# Sequential substitutions in a minibinder against a BolA domain-containing protein

The target was a BolA domain-containing protein, and the binder was a minibinder of 94 residues.

Target sequence: MVNSEQIEQAIRASLEPVHVEINDLSGGCGQNFDVLIVSQLFKGKTTLARHRLVNSKLKDILKDIHAFTQKSLTPEEWEARSAAKNGTA

Starting design, the first parent: SSDSEAFLLRKGGYVIVVYFHLEKVRDKKGIPFYQITALLELEDLRLGRIIKEMRFVKNLPYGTTFAEALKEYEKFVAGLRKFAEKLIAFYVSQ

This is the structural model for those sequences.
Amino acid sequence: MVNSEQIEQAIRASLEPVHVEINDLSGGCGQNFDVLIVSQLFKGKTTLARHRLVNSKLKDILKDIHAFTQKSLTPEEWEARSAAKNGTA
Amino acid sequence: SSDSEAFLLRKGGYVIVVYFHLEKVRDKKGIPFYQITALLELEDLRLGRIIKEMRFVKNLPYGTTFAEALKEYEKFVAGLRKFAEKLIAFYVSQ
């Protein structure tokens, strides 16, 4: 069974994040996760390339879960998104 | 200003991945607007290949702010995730 700590450890070991958010959507069953990963490693990469990079690093974990959402942002994208959500007009 | 994400769903020998992107683009006259795009790929793991591919585009009104665009993007993502759940369930039921 996969838990949030295993996912976080894998992300921090391989993706150089400046920020990570993990939400277990399955009520602790370890089947559905939302993940936000903020890393400079995503600069210049398309969504597909970011997905493939994350999938390759988390391959063993992803085989054991039903649903996985990855939001893979550069620090600049995350700052803009955060500002838009916090200071919305 | 942009946003992106990928949604992976695994069920019954199938995998759906949906790639989402929100970005500011320009029309033919060079006027900027926000565009939401998605690419949905359905793979049959037994065959080892993609058996269905769908593309989605939503152009937001001129003058939409990034904050407004993010709200529309989040609604679009939520709706398409629900669609993907129904789509994979259909293939599993075959």

Every structure and every effect on binding described here was computed; none was measured in a laboratory.

## Ala6→Pro

In simulations of the complex with the target, the Ala6→Pro variant was predicted to bind far less favorably than the parent, which was therefore retained. Ala6 sits in the first strand of the binder. In the parent it packed against His51 and Gln70 of the target and shared a backbone-to-backbone hydrogen bond with Gln70. With proline in place, the model no longer gave a trustworthy arrangement of the complex. A likely reason is that proline has no backbone N–H to offer, which would weaken a strand held by backbone pairing.

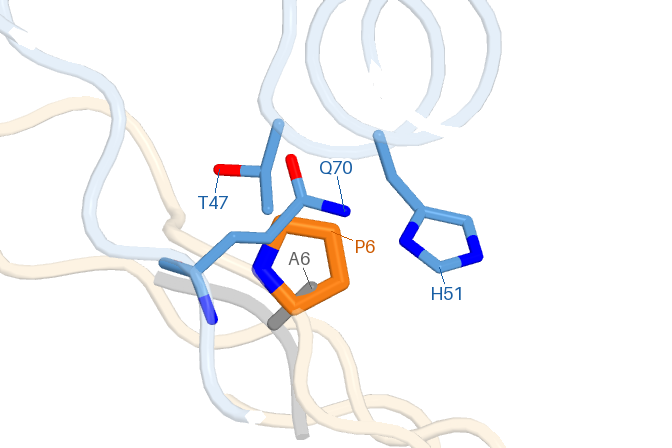
Close-up of Ala6→Pro laid onto the earlier design's pose, with the old side chain in gray, the new one in orange and target residues Thr47, His51 and Gln70 in blue. Here and below, any dashes link polar atoms that lie close in one sampled model; the discussion ignores those that don't recur across predictions.

## Lys11→Ala

The substitution Lys11→Ala was predicted to be a no-op for affinity, and the parent stayed as it was. Lys11 lies further along the first strand, where its side chain packed against His66 in a loop of the target. Alanine kept only a slight contact with that histidine. Elsewhere, the binder's Ser4 gained a hydrogen bond to Thr47 of the target. The shorter side chain gave up contact at His66, and the new bond at Ser4 may have compensated for it.

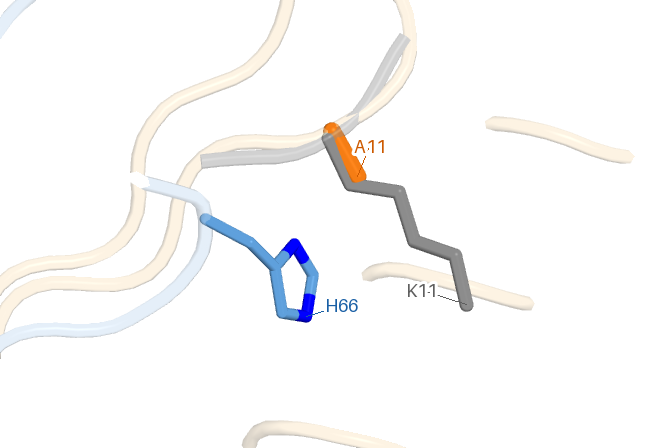
Close-up of Lys11→Ala, with target residue His66.

## Glu5→Trp

Carrying Glu5→Trp, the binder was predicted to bind worse than the parent, and the substitution was not kept. Glu5, in the first strand, packed on Lys71 of the target and formed a salt bridge with it. Trp5 instead packed on Thr69 and Lys71, while its backbone made a hydrogen bond to His51. The binder's Phe7 also came to pack on Thr69, and its His21 gained a hydrogen bond to Thr47. The design thus gained contacts and still lost predicted affinity, plausibly because tryptophan carries no negative charge to set against Lys71.

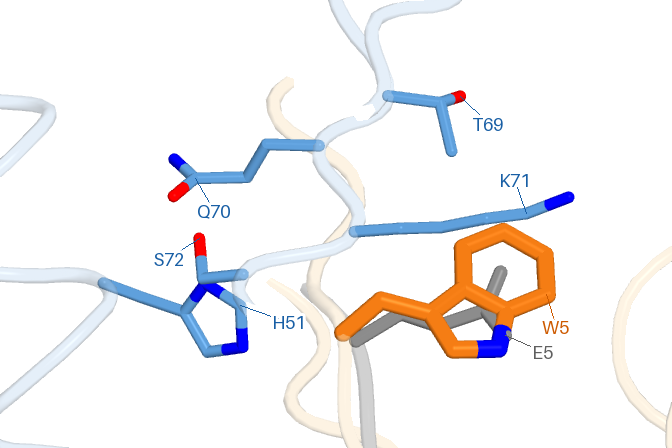
Close-up of Glu5→Trp, with target residues His51, Thr69, Gln70, Lys71 and Ser72.

## Ala67→Ser

For this binder, Ala67→Ser was predicted to be binding-neutral, so the parent was unchanged. Ala67 belongs to the binder's first helix and packed against Ala84 and Thr88 of the target. Ser67 still packed on Ala84, and its side chain added a hydrogen bond to the backbone of that residue, but the packing on Thr88 was gone. Serine is close to alanine in size and adds a hydroxyl group, so one small gain may have balanced one small loss.

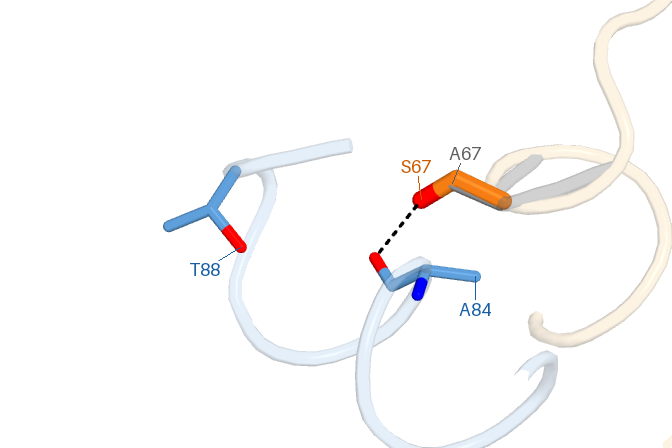
Close-up of Ala67→Ser, with target residues Ala84 and Thr88.

## Glu74→Asp

The predicted change in binding for Glu74→Asp was none, and the parent was kept. Glu74, also in the first helix, formed salt bridges with Arg81 and Lys85 of the target. Aspartate has the same charge on a shorter side chain, and it made only a glancing contact with Arg81. Since the loss of both salt bridges left the prediction level, they probably contributed little to the computed affinity.

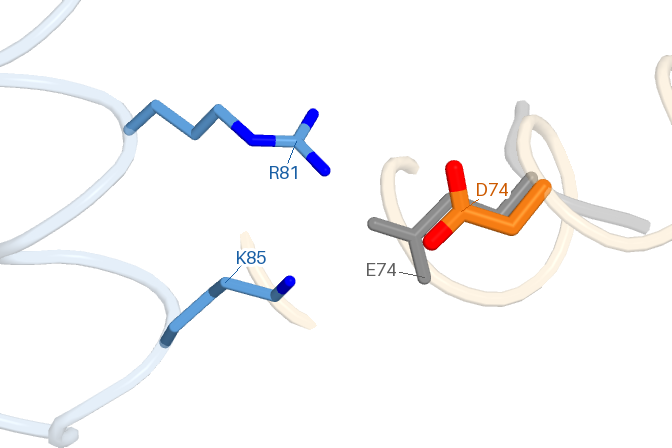
Close-up of Glu74→Asp, with target residues Arg81 and Lys85.

## Phe20→His

In simulations of the complex, the Phe20→His variant was predicted to bind far less favorably than the parent, which was retained. Phe20 is in the binder's second strand and made only a slight contact with Thr47 of the target. Once histidine replaced it, the placement of the binder on the target could not be predicted reliably. So little direct contact does not account for so large a loss. The greasy phenylalanine may instead have helped to hold the binder's own fold together, a role for which the more polar histidine is less suited.

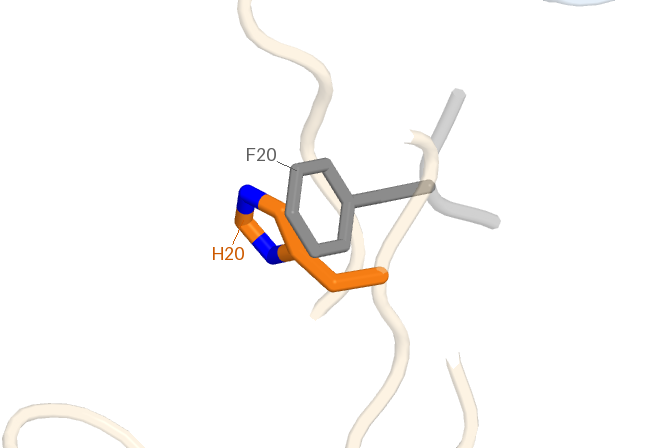
Close-up of Phe20→His, with no target residue close enough to be drawn.

## Ser4→Met

The substitution Ser4→Met carried a large predicted loss of affinity, and the parent stayed in place. Ser4, near the start of the first strand, had light contacts with several target residues: Thr47, Arg50, Lys71, Ser72 and Leu73. With methionine there, the model again failed to settle on a dependable complex. Methionine is much larger than serine and lacks its hydroxyl group, so it may have been too bulky or too greasy for this mostly polar group of neighbors.

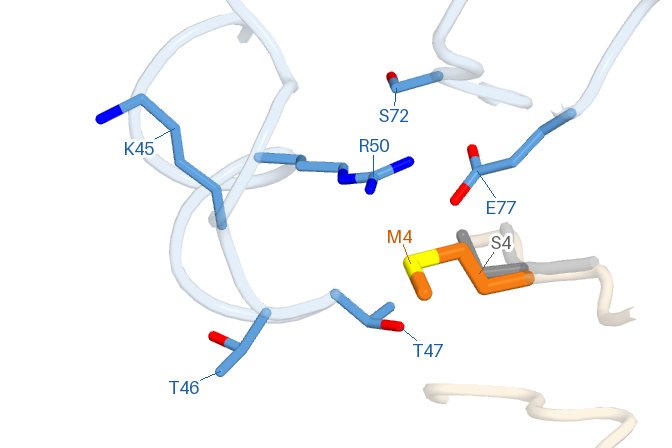
Close-up of Ser4→Met, with target residues Lys45, Thr46, Thr47, Arg50, Ser72 and Glu77.

## Lys11→Thr

Carrying Lys11→Thr, the binder was predicted to bind like the parent, which was not replaced. This was a second substitution at the first-strand position facing His66 of the target. Threonine, though shorter than lysine and uncharged, still packed on that histidine. The binder's Asp3 additionally came to pack on Lys71 of the target. The level outcome suggests that lysine's charge was not essential at this position.

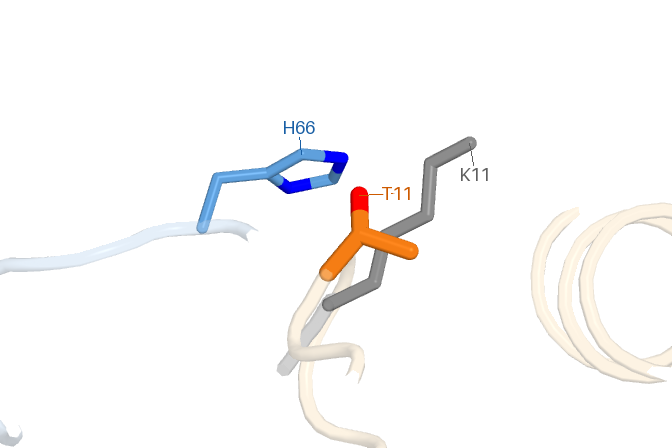
Close-up of Lys11→Thr, with target residue His66.

## Lys11→Tyr

For this binder, Lys11→Tyr was predicted to be binding-neutral, and the parent was carried on unchanged. The same position now held a large aromatic side chain, which packed on the target's His66 as lysine had done. No other contact was gained or lost. Alanine, threonine and tyrosine had all left the prediction level here, so the position appears tolerant of both size and polarity.

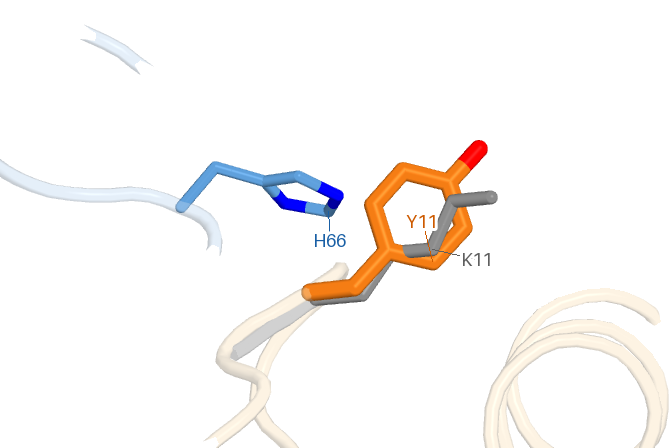
Close-up of Lys11→Tyr, with target residue His66.

## Ala67→Gly

The predicted change in binding for Ala67→Gly was none, and the parent remained in use. Removing the methyl group from this position in the first helix reduced the contact with the target's Ala84 to a light touch and ended the packing on Thr88. Away from the substitution, the binder's Ser4 gained a hydrogen bond to Thr47 of the target. As with serine at this position, the change in local contact was small, and the side chain here probably adds little to predicted affinity.

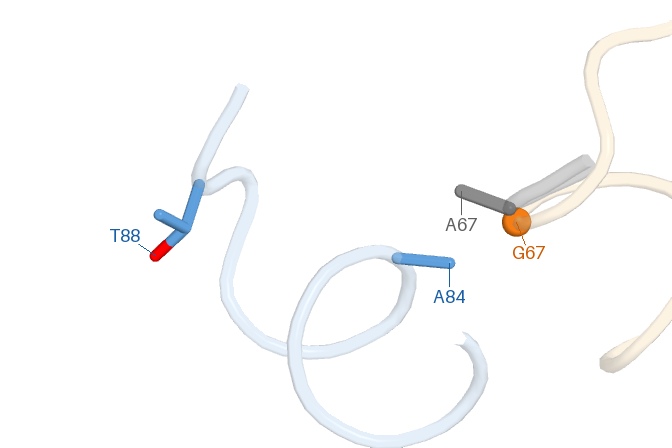
Close-up of Ala67→Gly, with target residues Ala84 and Thr88.

## Ser1→Trp

In simulations of the complex, the Ser1→Trp variant was predicted to bind as favorably as the parent, which was kept. Ser1 is the first residue of the binder, in a loop, and had no lasting contact with the target. Tryptophan, far larger and aromatic, packed on Arg81 and Ala89 of the target. These new contacts brought no predicted benefit, perhaps because a chain end is often mobile and costly to hold still.

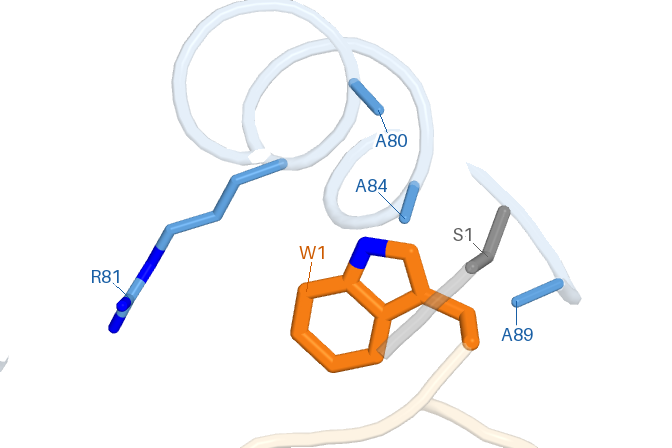
Close-up of Ser1→Trp, with target residues Ala80, Arg81, Ala84 and Ala89.

## Arg81→Val

The substitution Arg81→Val was predicted to leave affinity unchanged, and the parent was retained. Arg81 of the binder, not to be confused with Arg81 of the target, lies in the first helix. It packed on the target's Thr69 and formed a hydrogen bond to it. Valine has no polar group with which to replace that bond, and it kept no lasting contact with the target. The level prediction implies that arginine's contacts with Thr69 had been worth little overall.

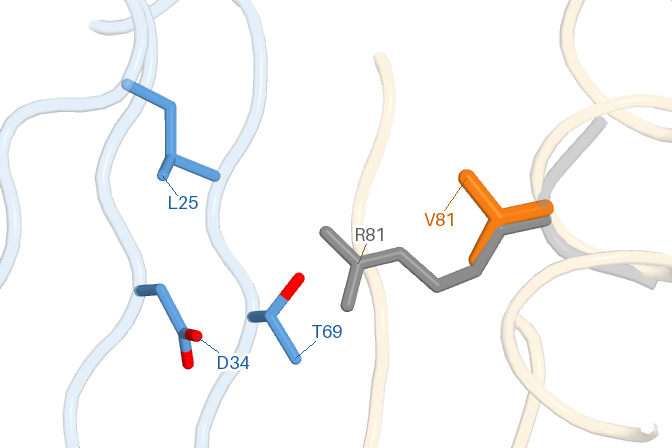
Close-up of Arg81→Val in the binder, with target residues Leu25, Asp34 and Thr69.

## His21→Lys

Carrying His21→Lys, the binder was predicted to bind better than the parent, and this design became the new parent. His21 is in the second strand, where it only grazed Thr47 of the target. Lysine, longer and positively charged, grazed the same threonine just as lightly. The contacts therefore do not explain the improvement.

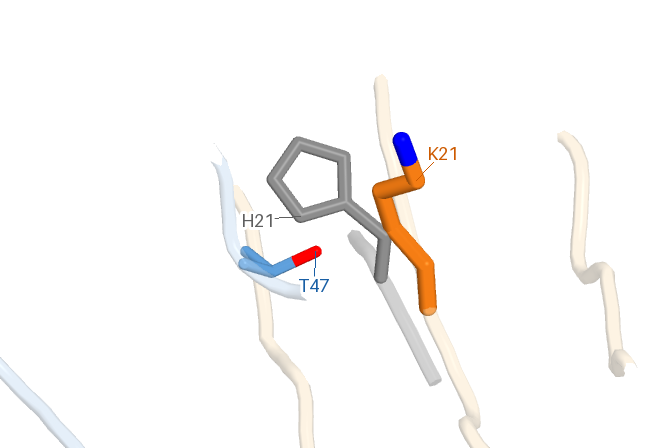
Close-up of His21→Lys, with target residue Thr47.

## Ala6→Leu

For this binder, now carrying Lys21, Ala6→Leu was predicted to hinder binding, and it was discarded. Leu6 kept the packing on His51 of the target and the backbone pairing with Gln70, but it no longer packed on Gln70. The binder's Tyr19 also lost its packing on His51. In the first helix, Ala67 packed on Ala84 of the target and Leu70 on Arg81, without making up the difference. Leucine is considerably larger than alanine, and a lack of room beside the target may explain the loss.

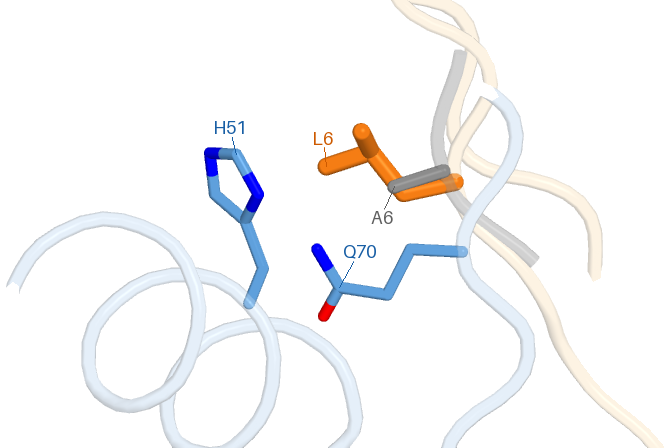
Close-up of Ala6→Leu, with target residues His51 and Gln70.

## Glu74→Asn

The predicted change in binding for Glu74→Asn was a large increase, and the design was adopted as the parent. In the Lys21 background, Glu74 no longer had a lasting contact with the target, and neither did Asn74. The substitution removed a negative charge while nearly preserving the size of the side chain. Elsewhere, contacts were only lost: the salt bridge from the binder's Glu5 to Lys71 of the target, and the packing of the binder's Lys11 on His66. Nothing in the contacts accounts for so large a gain, and its cause remains open.

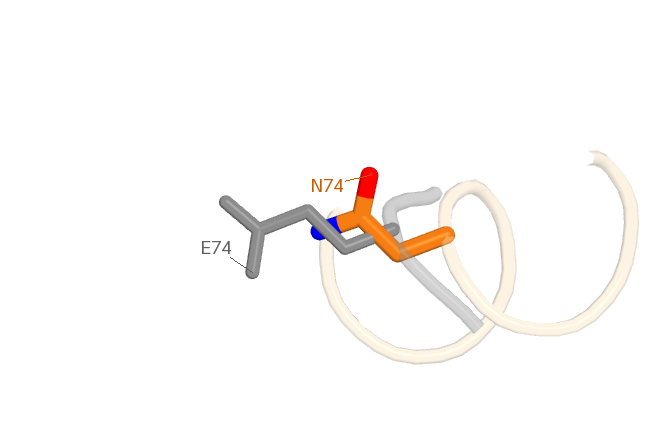
Close-up of Glu74→Asn, with no target residue close enough to be drawn.

## Arg81→Lys

In simulations of the complex, the Arg81→Lys variant was predicted to bind more favorably than the parent, and it took the parent's place. Lysine retained the positive charge and the hydrogen bond to Thr69 of the target, though not arginine's packing on that residue. Two other binder residues gained contacts: Glu5 packed on Thr69, and Glu85 formed a hydrogen bond to His66. Because valine had been neutral here in an earlier background, the gain may owe more to these neighboring contacts than to the retained bond.

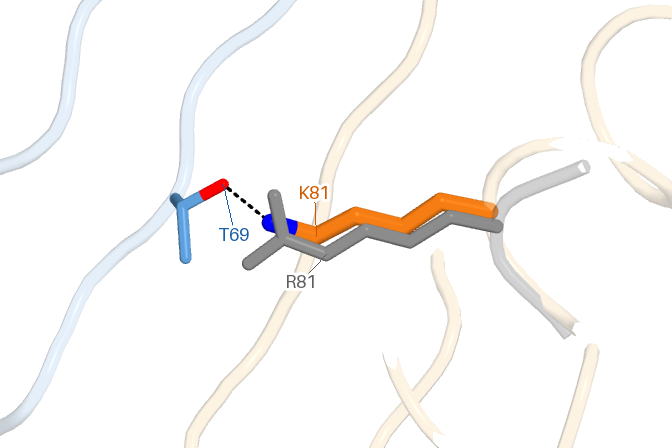
Close-up of Arg81→Lys in the binder, with target residue Thr69.

## Tyr19→Val

The substitution Tyr19→Val brought a large predicted loss of affinity, and the parent was kept. Tyr19, in the second strand, packed on Leu48, His51 and Arg52, all in helical parts of the target. Valine packed only on Thr47 and His51. The binder's Leu9 gained packing on Ala67 of the target, which did not offset the damage. Valine is smaller and lacks an aromatic ring, so it probably covered this surface poorly.

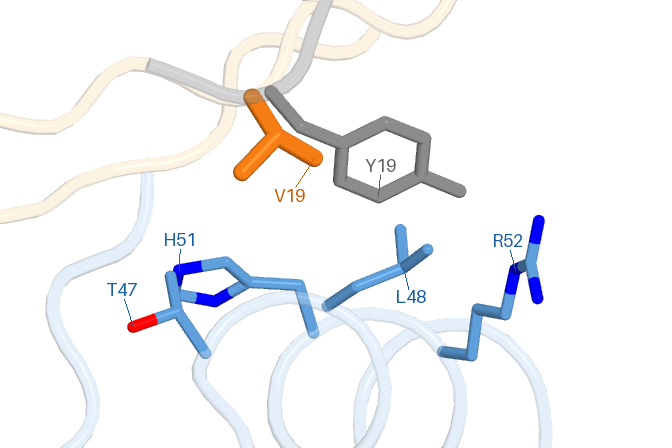
Close-up of Tyr19→Val, with target residues Thr47, Leu48, His51 and Arg52.

## Glu5→Ser

Carrying Glu5→Ser, the binder was predicted to bind worse than the parent, which was retained. In this parent, Glu5 packed on Thr69 and Lys71 of the target. Serine made only faint contacts with His51, Gln70 and Lys71. It is both smaller than glutamate and uncharged. Tryptophan, large but also uncharged, had lowered predicted binding here too, so the shared loss of negative charge near Lys71 is a reasonable explanation for both results.

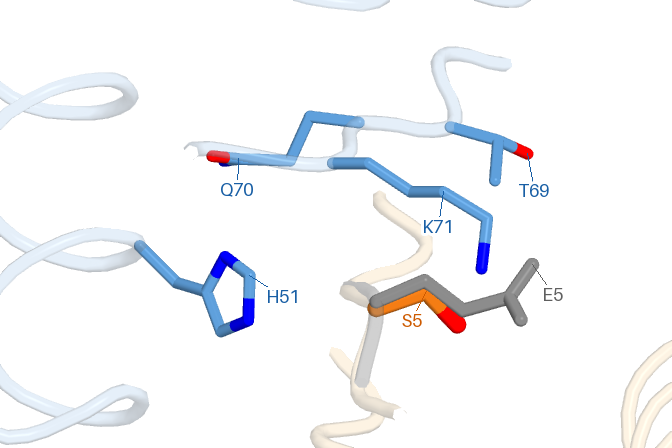
Close-up of Glu5→Ser, with target residues His51, Thr69, Gln70 and Lys71.

## Ala6→Val

For this binder, Ala6→Val was predicted to hinder binding severely, and the parent was left unchanged. Val6 kept the packing on His51 and Gln70 of the target, as well as the backbone pairing with Gln70. The binder's Leu9 gained packing on Ala67, and Lys11 and Glu85 both packed on His66. Against this, Ser4 lost its packing on Thr47, Tyr19 its packing on Arg52, and Glu41 its salt bridge with Arg52. The extra bulk of valine may have shifted the binder slightly and disturbed these contacts.

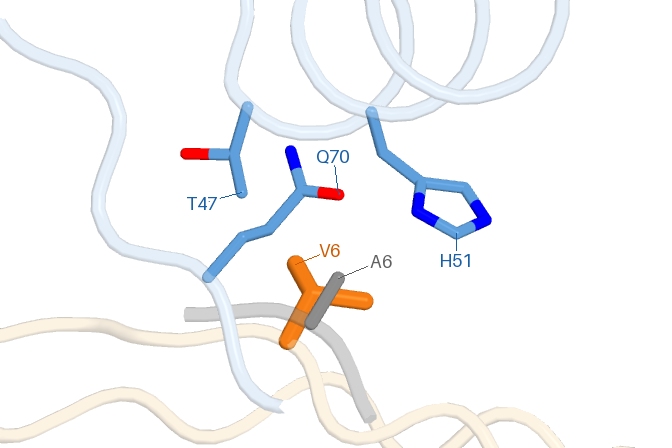
Close-up of Ala6→Val, with target residues Thr47, His51 and Gln70.

## The final design

The best design overall was the last parent, which combined His21→Lys, Glu74→Asn and Arg81→Lys. It was predicted to bind far better than the starting design, and its modelled interface was well defined.

Final design: SSDSEAFLLRKGGYVIVVYFKLEKVRDKKGIPFYQITALLELEDLRLGRIIKEMRFVKNLPYGTTFAEALKEYNKFVAGLKKFAEKLIAFYVSQ

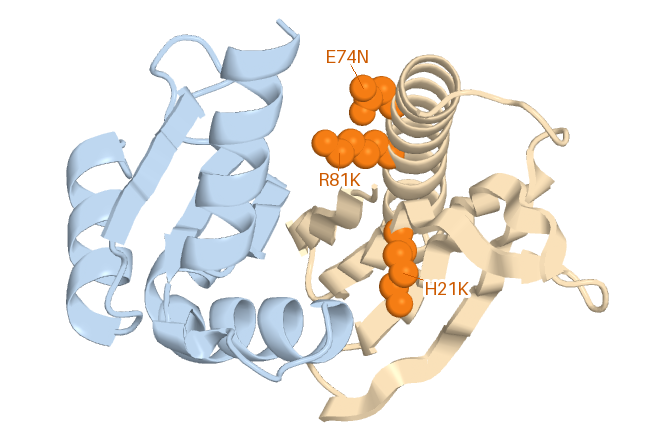
The whole final complex, with the target in pale blue, the binder in pale orange and the side chains that differ from the starting design shown as orange spheres.

## What this target wants from a binder

The predictions favor a binder whose first strand pairs, backbone to backbone, with the target segment running from His66 to Gln70. In the final model, Ala6, Leu8 and Arg10 of the binder made such bonds with Gln70, Phe68 and His66 of the target. Position 6 called for a small side chain that leaves this pairing intact: proline, leucine and valine were all predicted to be harmful there. Position 5 favored glutamate, near the target's Lys71, over either tryptophan or serine. Position 4 kept its small, polar serine, the one alternative tried, methionine, having been predicted to be very damaging.

On the second strand, the predictions favor a large aromatic residue at position 19 to cover the helical surface that carries Leu48, His51 and Arg52. Phenylalanine at position 20 also appeared important, although it scarcely met the target. Only one replacement was tried at each of these positions.

Positions 1, 11 and 67 were tolerant, and extra contact there earned no predicted gain. Lysine was favored at positions 21 and 81, and asparagine at position 74, but the contacts do not fully explain why. Each of these three gains was seen in a single background, and may depend on the substitutions already present. What the predictions advise against is bulk at position 6, loss of the negative charge at position 5, and loss of the aromatic ring at position 19. They also caution against judging a substitution by its number of new contacts, since several designs gained contacts and were still predicted to bind worse.